# Side-chain swaps in a minibinder against a nucleoside triphosphate pyrophosphatase

The target is a nucleoside triphosphate pyrophosphatase from Alphaproteobacteria, possibly a single domain of it. Its site is mostly loop, flanked by helices, and faces the first and third helices of a 63-residue minibinder. All structures and binding effects described here are computed predictions, not experimental results.

Target sequence: MLASKSRVRSRLLKRAGVDFFVRPPDVDEAVVKKKAGNVSTKKLARILAETKARQVSSDFTDALVIGADQVLECQGVLFDKPAGKKAAREHLMKLRGKTHHLTCSVCVAQRGEIIWCQTDRADMTMLNFSNDFVEYYMEKAGDNIQASVGAYRLEDIGIQLFESIRGDYFTILGLPLLPLLDFLRTKNGVFK

Starting binder: MYSEEEVRKMIYDHVRYRYEMPEEEAEAFAEKFVEKSGGGDYDELLKQFKEFVEENRDDFLNR

Predicted structure:
Amino acid sequence: MLASKSRVRSRLLKRAGVDFFVRPPDVDEAVVKKKAGNVSTKKLARILAETKARQVSSDFTDALVIGADQVLECQGVLFDKPAGKKAAREHLMKLRGKTHHLTCSVCVAQRGEIIWCQTDRADMTMLNFSNDFVEYYMEKAGDNIQASVGAYRLEDIGIQLFESIRGDYFTILGLPLLPLLDFLRTKNGVFK
Amino acid sequence: MYSEEEVRKMIYDHVRYRYEMPEEEAEAFAEKFVEKSGGGDYDELLKQFKEFVEENRDDFLNR
């Protein structure tokens, strides 16, 4: 079972040939972040992923429940999903010409307990693009830029923002897929 | 083992968020599935859902 509202995560898991149902987690991420306090991006991503998986697993005790979370950090500053086009523009202006880090955690819960977790990181170097390019990009990307941290989706036009990328493609999209599949192979009935 | 009520909620949420099915359509779809599947275990329900999607492919072609 996938404890995520992310269409990208569900698409990746489906294309990998995994059978699953989607159950959106009922978790206020802002509250969880506030309670976590001043922790590393690795620990924050793990806490959020585990909270989502555990919350859904309490309702579906016989299922393996997958939770995931992705945290964007640039020069010690955390970036959330932009709260509108103005915020998205501001995020792109802050990230351009810099290297930011995507830290993604994936975990599996069963019977309300975390039974596996993995965290992976990608390094993302943006071009120092002009203000005119930012406006062009935002017009072409449309409303979907507000759905993702950093105001981009790498699988779409967002690739045009980047000078270089270092890390696993699936981790960048928001799901460390290969470690997850390795874990799922150890469980009965996952790859029938 | 999931009850029919639990299966209905599971399928409703799945088609709402995986396929963006409107609420009324998702309710009707979940009821049709439960009428055929009944209750069951998670892995059996996954198999039955996969078969049910194939039989109702037109409902999913635009999703």

At the outset, binder Met10, Ile11, His14, Tyr42, Leu45, Leu46 and Phe49 surround target Phe21. Binder Asp13, Glu20 and Lys50 form salt bridges with target Arg23, Arg7 and Asp19, respectively. Each round makes one or more swaps in the working design, the best binder so far, and is compared with it.

## Around target Phe21 and Asp62

Round 1, M1L+L45I+L46F, is inferior by the score and is dropped. In helix 3, binder position 45 still rests on target Phe21, and position 46 on Asp19, Phe20 and Phe21. Binder position 1 only grazes target Asp62 either way, while binder Tyr2 gains a hydrogen bond to the target's Ala63 backbone. These contacts do not explain the decline.

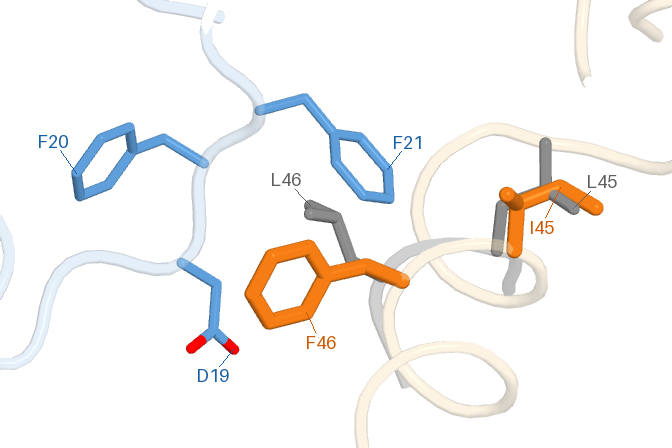
L46F and L45I beside target Asp19, Phe20 and Phe21, with old side chains in gray, new ones in orange and target residues in blue. Each close-up shows one of several predicted models, with close polar atoms joined by dashes; some don't hold up in repeat predictions, and the text doesn't count them.

In round 2, H14T is strongly favored by the calculation and enters the working design. Like the histidine, this helix 1 threonine lies against target Phe21 and hydrogen-bonds to the Val22 backbone. The differences are elsewhere: binder Tyr17 now reaches target Val22, and binder Arg18 contacts target Phe20 and bonds to its backbone, although binder Tyr42 loses its bond to the Phe21 backbone. The smaller side chain probably lets the helix settle closer while preserving the polar contact.

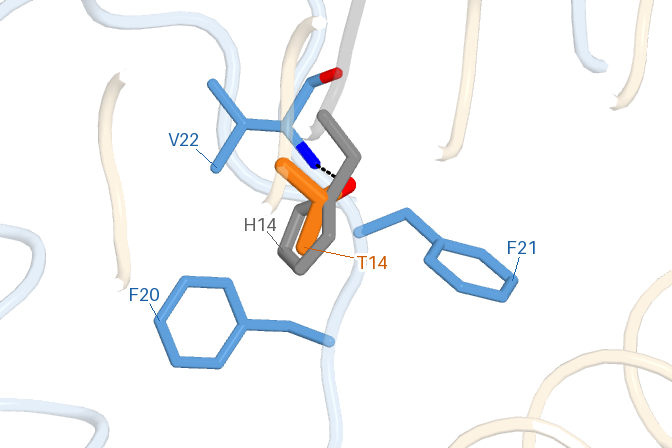
H14T with target Phe20, Phe21 and Val22.

Round 3 makes Y2H, which is superior by the score and is kept. In the binder's N-terminal loop, both rings lie against target Phe60 and Asp62 and hydrogen-bond to Asp62. Binder Tyr42 regains its bond to the target's Phe21 backbone, so the benefit may be indirect.

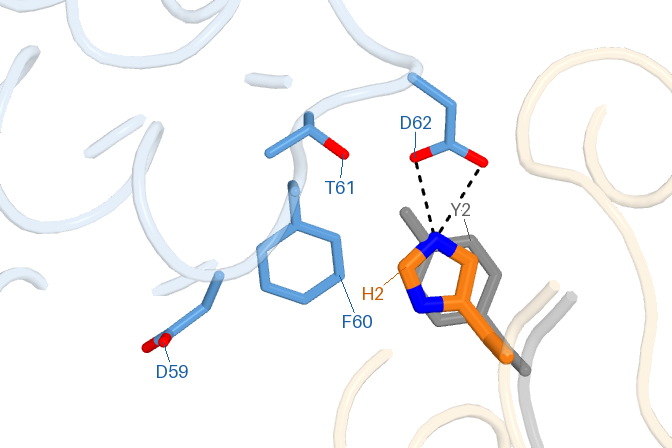
Y2H with target Asp59, Phe60, Thr61 and Asp62.

The calculation strongly disfavors round 4, T14M+Y42M+L46M. The methionines all contact target Phe21, but their side chains cannot replace a hydroxyl. Binder position 14 loses its hydrogen bond to the target's Val22 backbone, and position 42 its bonds to the Met1 and Phe21 backbone. Binder Arg18 also loses its bond to target Phe20. The missing bonds are a plausible cause, though no single swap can be blamed.

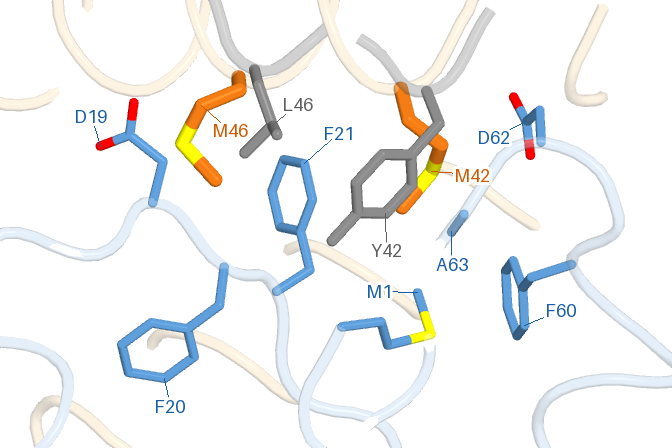
Y42M and L46M with target Met1, Asp19, Phe20, Phe21, Phe60, Asp62 and Ala63.

## Helix 1 and the loop that follows it

E20G, in round 5, is far inferior by the score. Binder Glu20, in the loop after helix 1, lies against target Arg7 and at this stage forms a salt bridge with Arg11. With glycine, no reliable complex is predicted. Losing an acid beside two arginines may contribute, as may the added backbone flexibility.

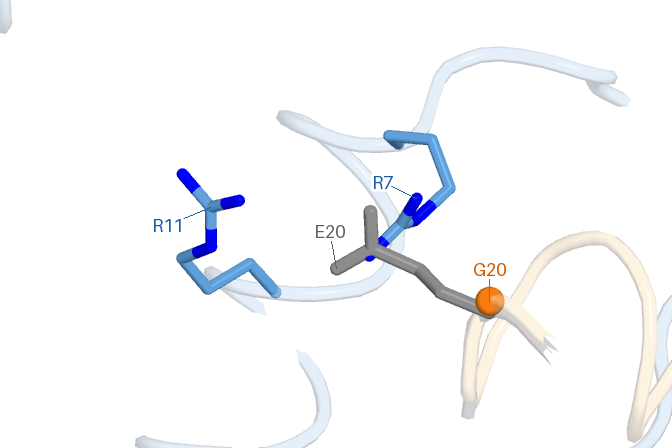
E20G with target Arg7 and Arg11.

Round 6, K9R+Y17I+R18A, is favored by the calculation, and all three helix 1 swaps are carried forward. Binder Arg9 presses against target Arg23, which the lysine only brushed, despite their like charges. Binder Ile17 keeps the tyrosine's contacts with target Lys5, Val22 and Pro24 and adds Arg7. Binder Ala18 gives up the arginine's bond to the target's Phe20 backbone but still touches that residue, and its own backbone bonds to target Lys14. Removing a positive charge beside Lys14 may help, but this round cannot apportion the credit.

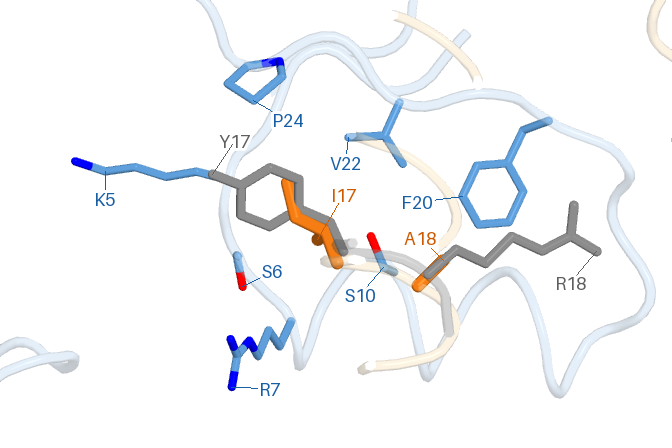
Y17I and R18A with target Lys5, Arg7, Phe20, Val22 and Pro24.

In round 7, I17Y+E20G+L46I scores as far inferior, and the binder docks differently. Its residue 17 leaves the target's Lys5, Arg7, Val22 and Pro24 for Phe20 and the C-terminal Asn188, Gly189 and Val190. Binder Gly20 has no salt bridge and only skims target Asn188, while binder Ile46 shifts to target Phe21 and Arg23.

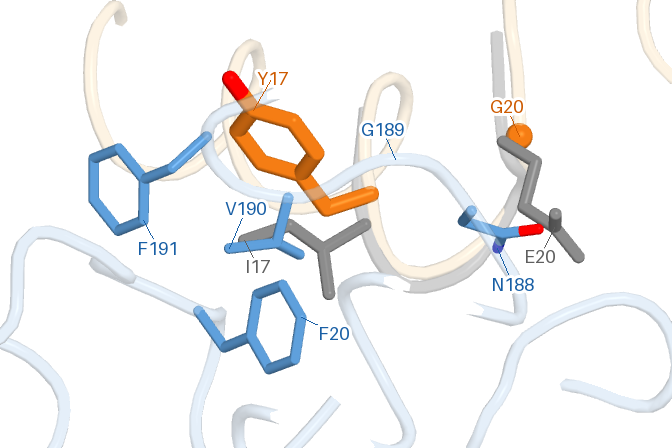
I17Y and E20G with target Phe20, Asn188, Gly189 and Val190, the old binder overlaid on the new pose.

Round 8 makes I17Y alone and is level by the score, so Ile17 stays. The tyrosine covers target Lys5, Val22 and Pro24 but misses Arg7, and binder Asp13 gains contact with target Val22. Either side chain appears to suit this patch, which suggests that Y17I was not the main source of the gain in round 6.

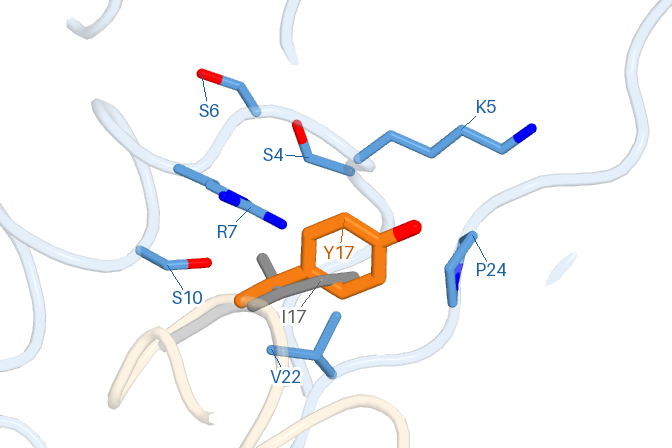
I17Y with target Lys5, Arg7, Val22 and Pro24.

## Helix 3 and the binder's loops

The calculation is essentially indifferent to L46I in round 9, and Leu46 is retained. Both isomers lie against target Asp19, Phe20 and Phe21, so the branching seems to matter little. Neither this swap nor I17Y reproduces the decline of round 7 by itself.

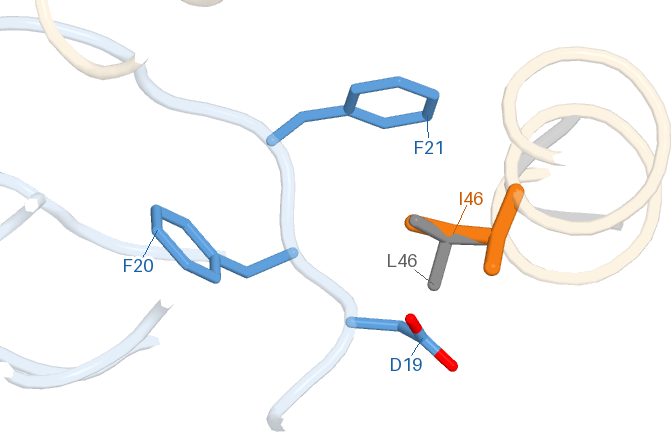
L46I with target Asp19, Phe20 and Phe21.

Round 10, D59Y, leaves the score about where it was and is not adopted. This binder loop position makes no lasting contact with the target as either aspartate or tyrosine.

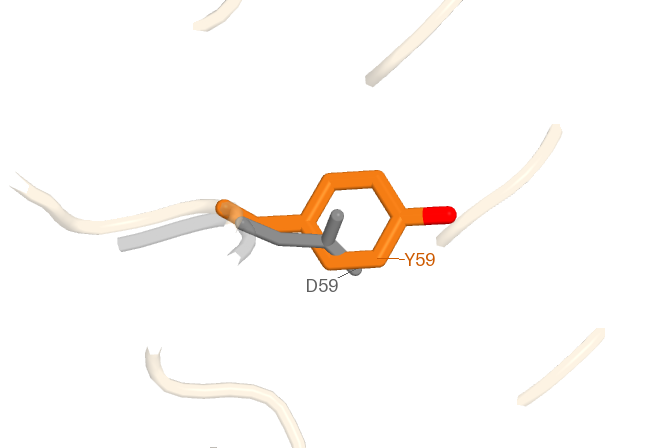
D59Y in the binder, with no target residue near enough to draw.

Round 11 combines I17Y+E20G+D41T and roughly ties with the working design, which stands. Binder Tyr17 behaves as in round 8, and Gly20 loses the salt bridge to target Arg11 and only brushes Arg7. However, Thr41 removes a binder loop acid from beside target Asp62, and binder Arg16 no longer sits near target Arg7. Relief of these like-charge pairings may offset the lost bridge, which is evidently not indispensable in the model.

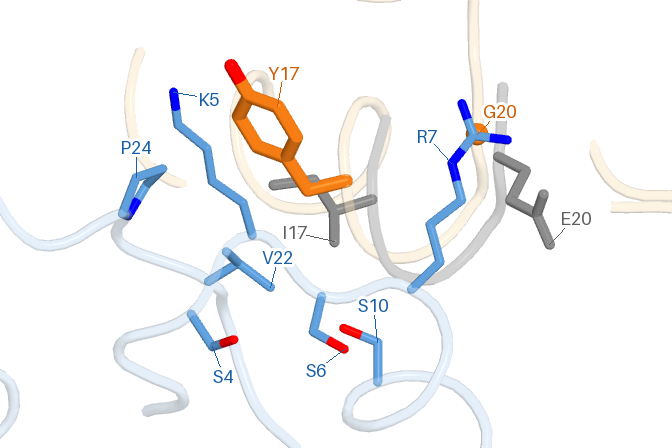
I17Y and E20G with target Lys5, Arg7, Val22 and Pro24.

In round 12, E20G alone, now on the background from round 6, is disfavored by the calculation. The binder takes a different pose, with Gly20 away from target Arg7 and Arg11 and just touching Asn188. Glu20 thus seems to help fix the orientation, although round 11 shows that the need for it depends on other residues.

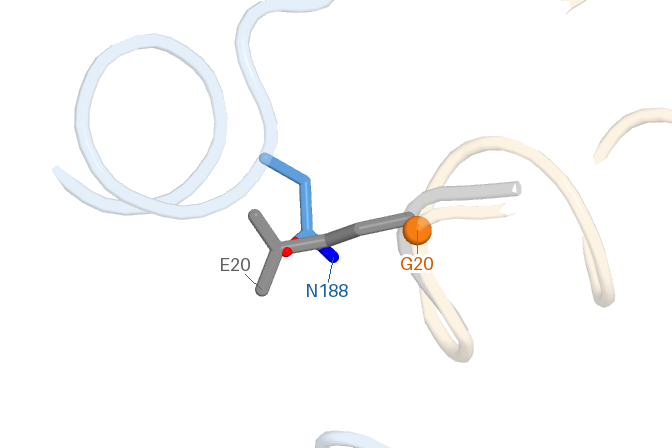
E20G with target Asn188, the old binder overlaid on the new pose.

I17L+Y42D+L46F, in round 13, is inferior by a wide margin. The binder again shifts, bringing Leu17 to target Val18, Phe20 and the C-terminal residues, and Phe46 to target Phe21, Arg23 and Phe60. Binder Asp42 holds none of the tyrosine's contacts with target Met1, Phe21, Asp62 and Ala63. A short acid is probably ill suited to this largely nonpolar spot beside Asp62, though the swap is not isolated.

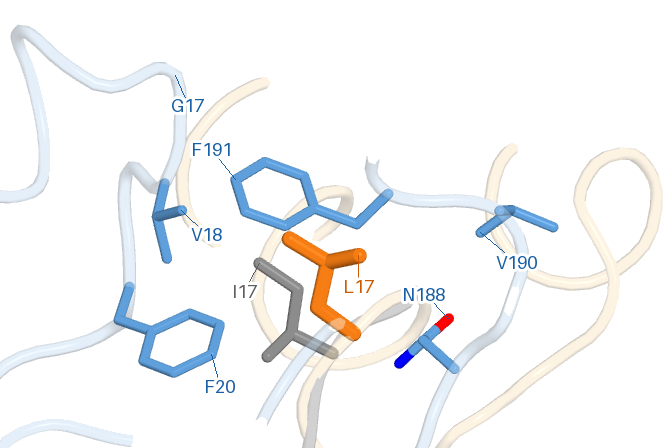
I17L with target Val18, Phe20, Asn188, Val190 and Phe191, the old binder overlaid on the new pose.

The calculation shows no real preference for F60Y in round 14, so it is set aside. Neither ring at this binder loop position steadily touches the target. Elsewhere, the backbone bond from binder Ala18 to target Lys14 disappears without evident cost.

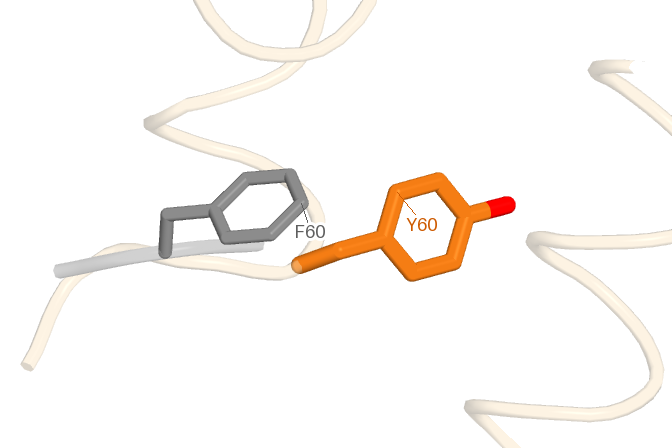
F60Y, with the old binder overlaid on the new pose and no target residue near enough to draw.

## The nonpolar core and its charged rim

Round 15, I17L+L45Y+F49N, is heavily disfavored by the calculation and yields no dependable pose. In the working design, binder Ile17 covers the patch around target Val22 and Pro24, while Leu45 and Phe49 rest on target Phe21. A bulkier residue at 45 and a small polar one at 49 could disrupt that enclosure or the binder's own core, but their effects cannot be separated from that of I17L.

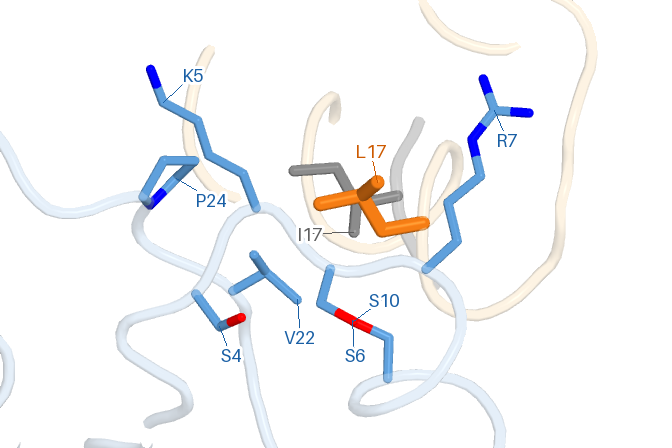
I17L with target Lys5, Arg7, Val22 and Pro24.

For round 16, E20W+D41R+L46Y, the score is far inferior, and the binder cannot be placed with confidence. The swaps remove the acid paired with target Arg11, reverse the charge beside target Asp62 and put a large polar ring where leucine met target Phe21. Arginine might be expected to suit Asp62, but any such benefit is hidden in this combination.

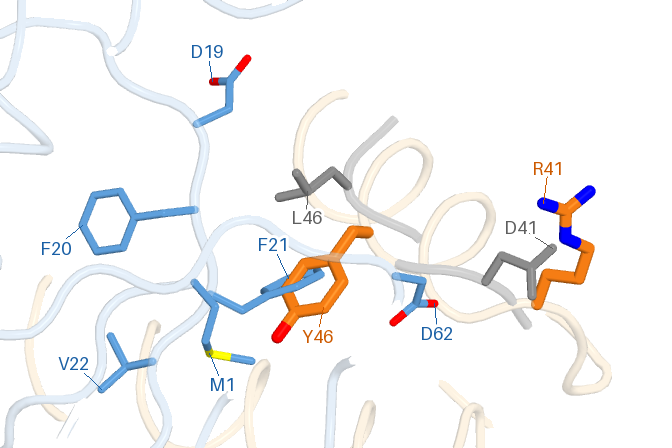
L46Y and D41R with target Asp19, Phe20, Phe21 and Asp62, the variant overlaid on the earlier design's pose.

R9Y, in round 17, is neither favored nor disfavored, and Arg9 remains. The tyrosine removes the like-charge pairing with target Arg23 but also most of the contact, and the two effects may cancel. Arginine therefore seems unnecessary at this helix 1 position.

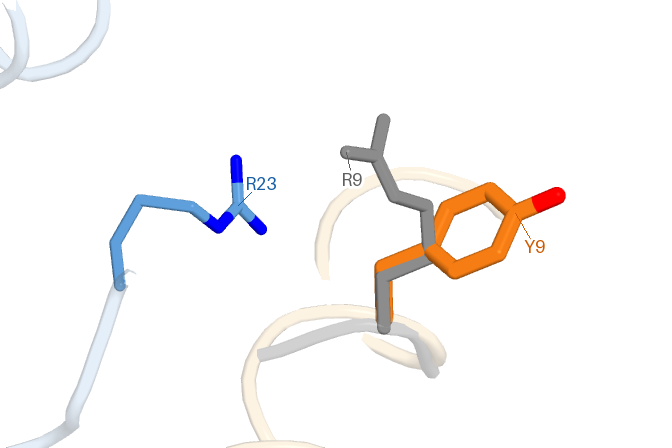
R9Y with target Arg23.

Round 18, E6D, is about even by the score and is not kept. Both acids, early in helix 1, only graze target Arg23, so shortening the side chain changes little.

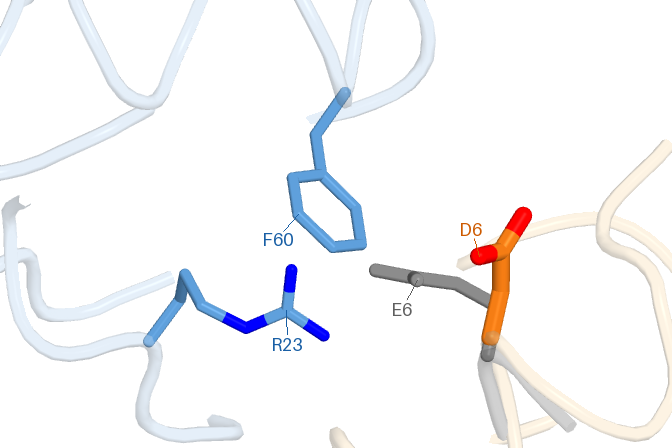
E6D with target Arg23 and Phe60.

## What the target wants from a binder

The best design overall comes from round 6 and carries Y2H+K9R+H14T+Y17I+R18A. It is far superior to the starting binder by the score, and its interface is predicted with confidence.

Final binder: MHSEEEVRRMIYDTVRIAYEMPEEEAEAFAEKFVEKSGGGDYDELLKQFKEFVEENRDDFLNR

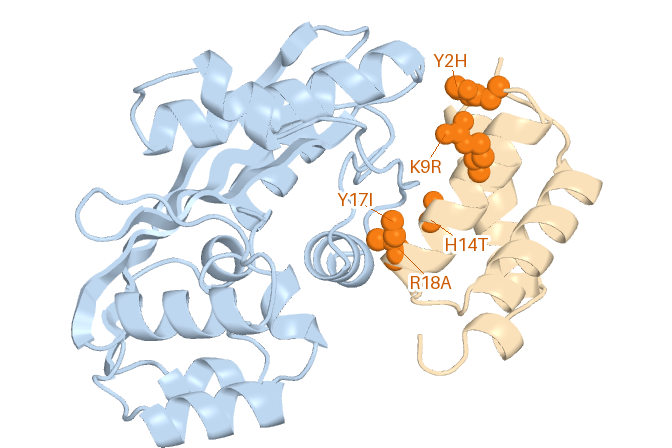
The whole final complex, with the target in pale blue, the binder in pale orange and side chains that differ from the start as orange spheres.

The predictions favor a nonpolar enclosure for target Phe21, built from binder Met10, Ile11, Leu45, Leu46 and Phe49, with isoleucine equally acceptable at 46. They also favor side chains that both pack and hydrogen-bond to the target's backbone. Small, polar Thr14 gives the largest gain from a single swap, and both variants lacking Tyr42 fare much worse, though each has other changes.

At the rim, the calculation prefers histidine to tyrosine at binder position 2 and accepts isoleucine or tyrosine at 17. It generally favors keeping Glu20 near target Arg7 and Arg11. Binder Ala18 is supported only as part of a combination, and the salt bridges of binder Asp13 and Lys50 persist but are untested. Binder positions 6, 9, 59 and 60 tolerate the swaps tried alone.

The predictions argue against glycine at binder position 20 as a lone swap. With less certainty, they also discourage removing the hydroxyls at 14 and 42, and crowding target Phe21 with larger rings or polar groups at 45, 46 and 49.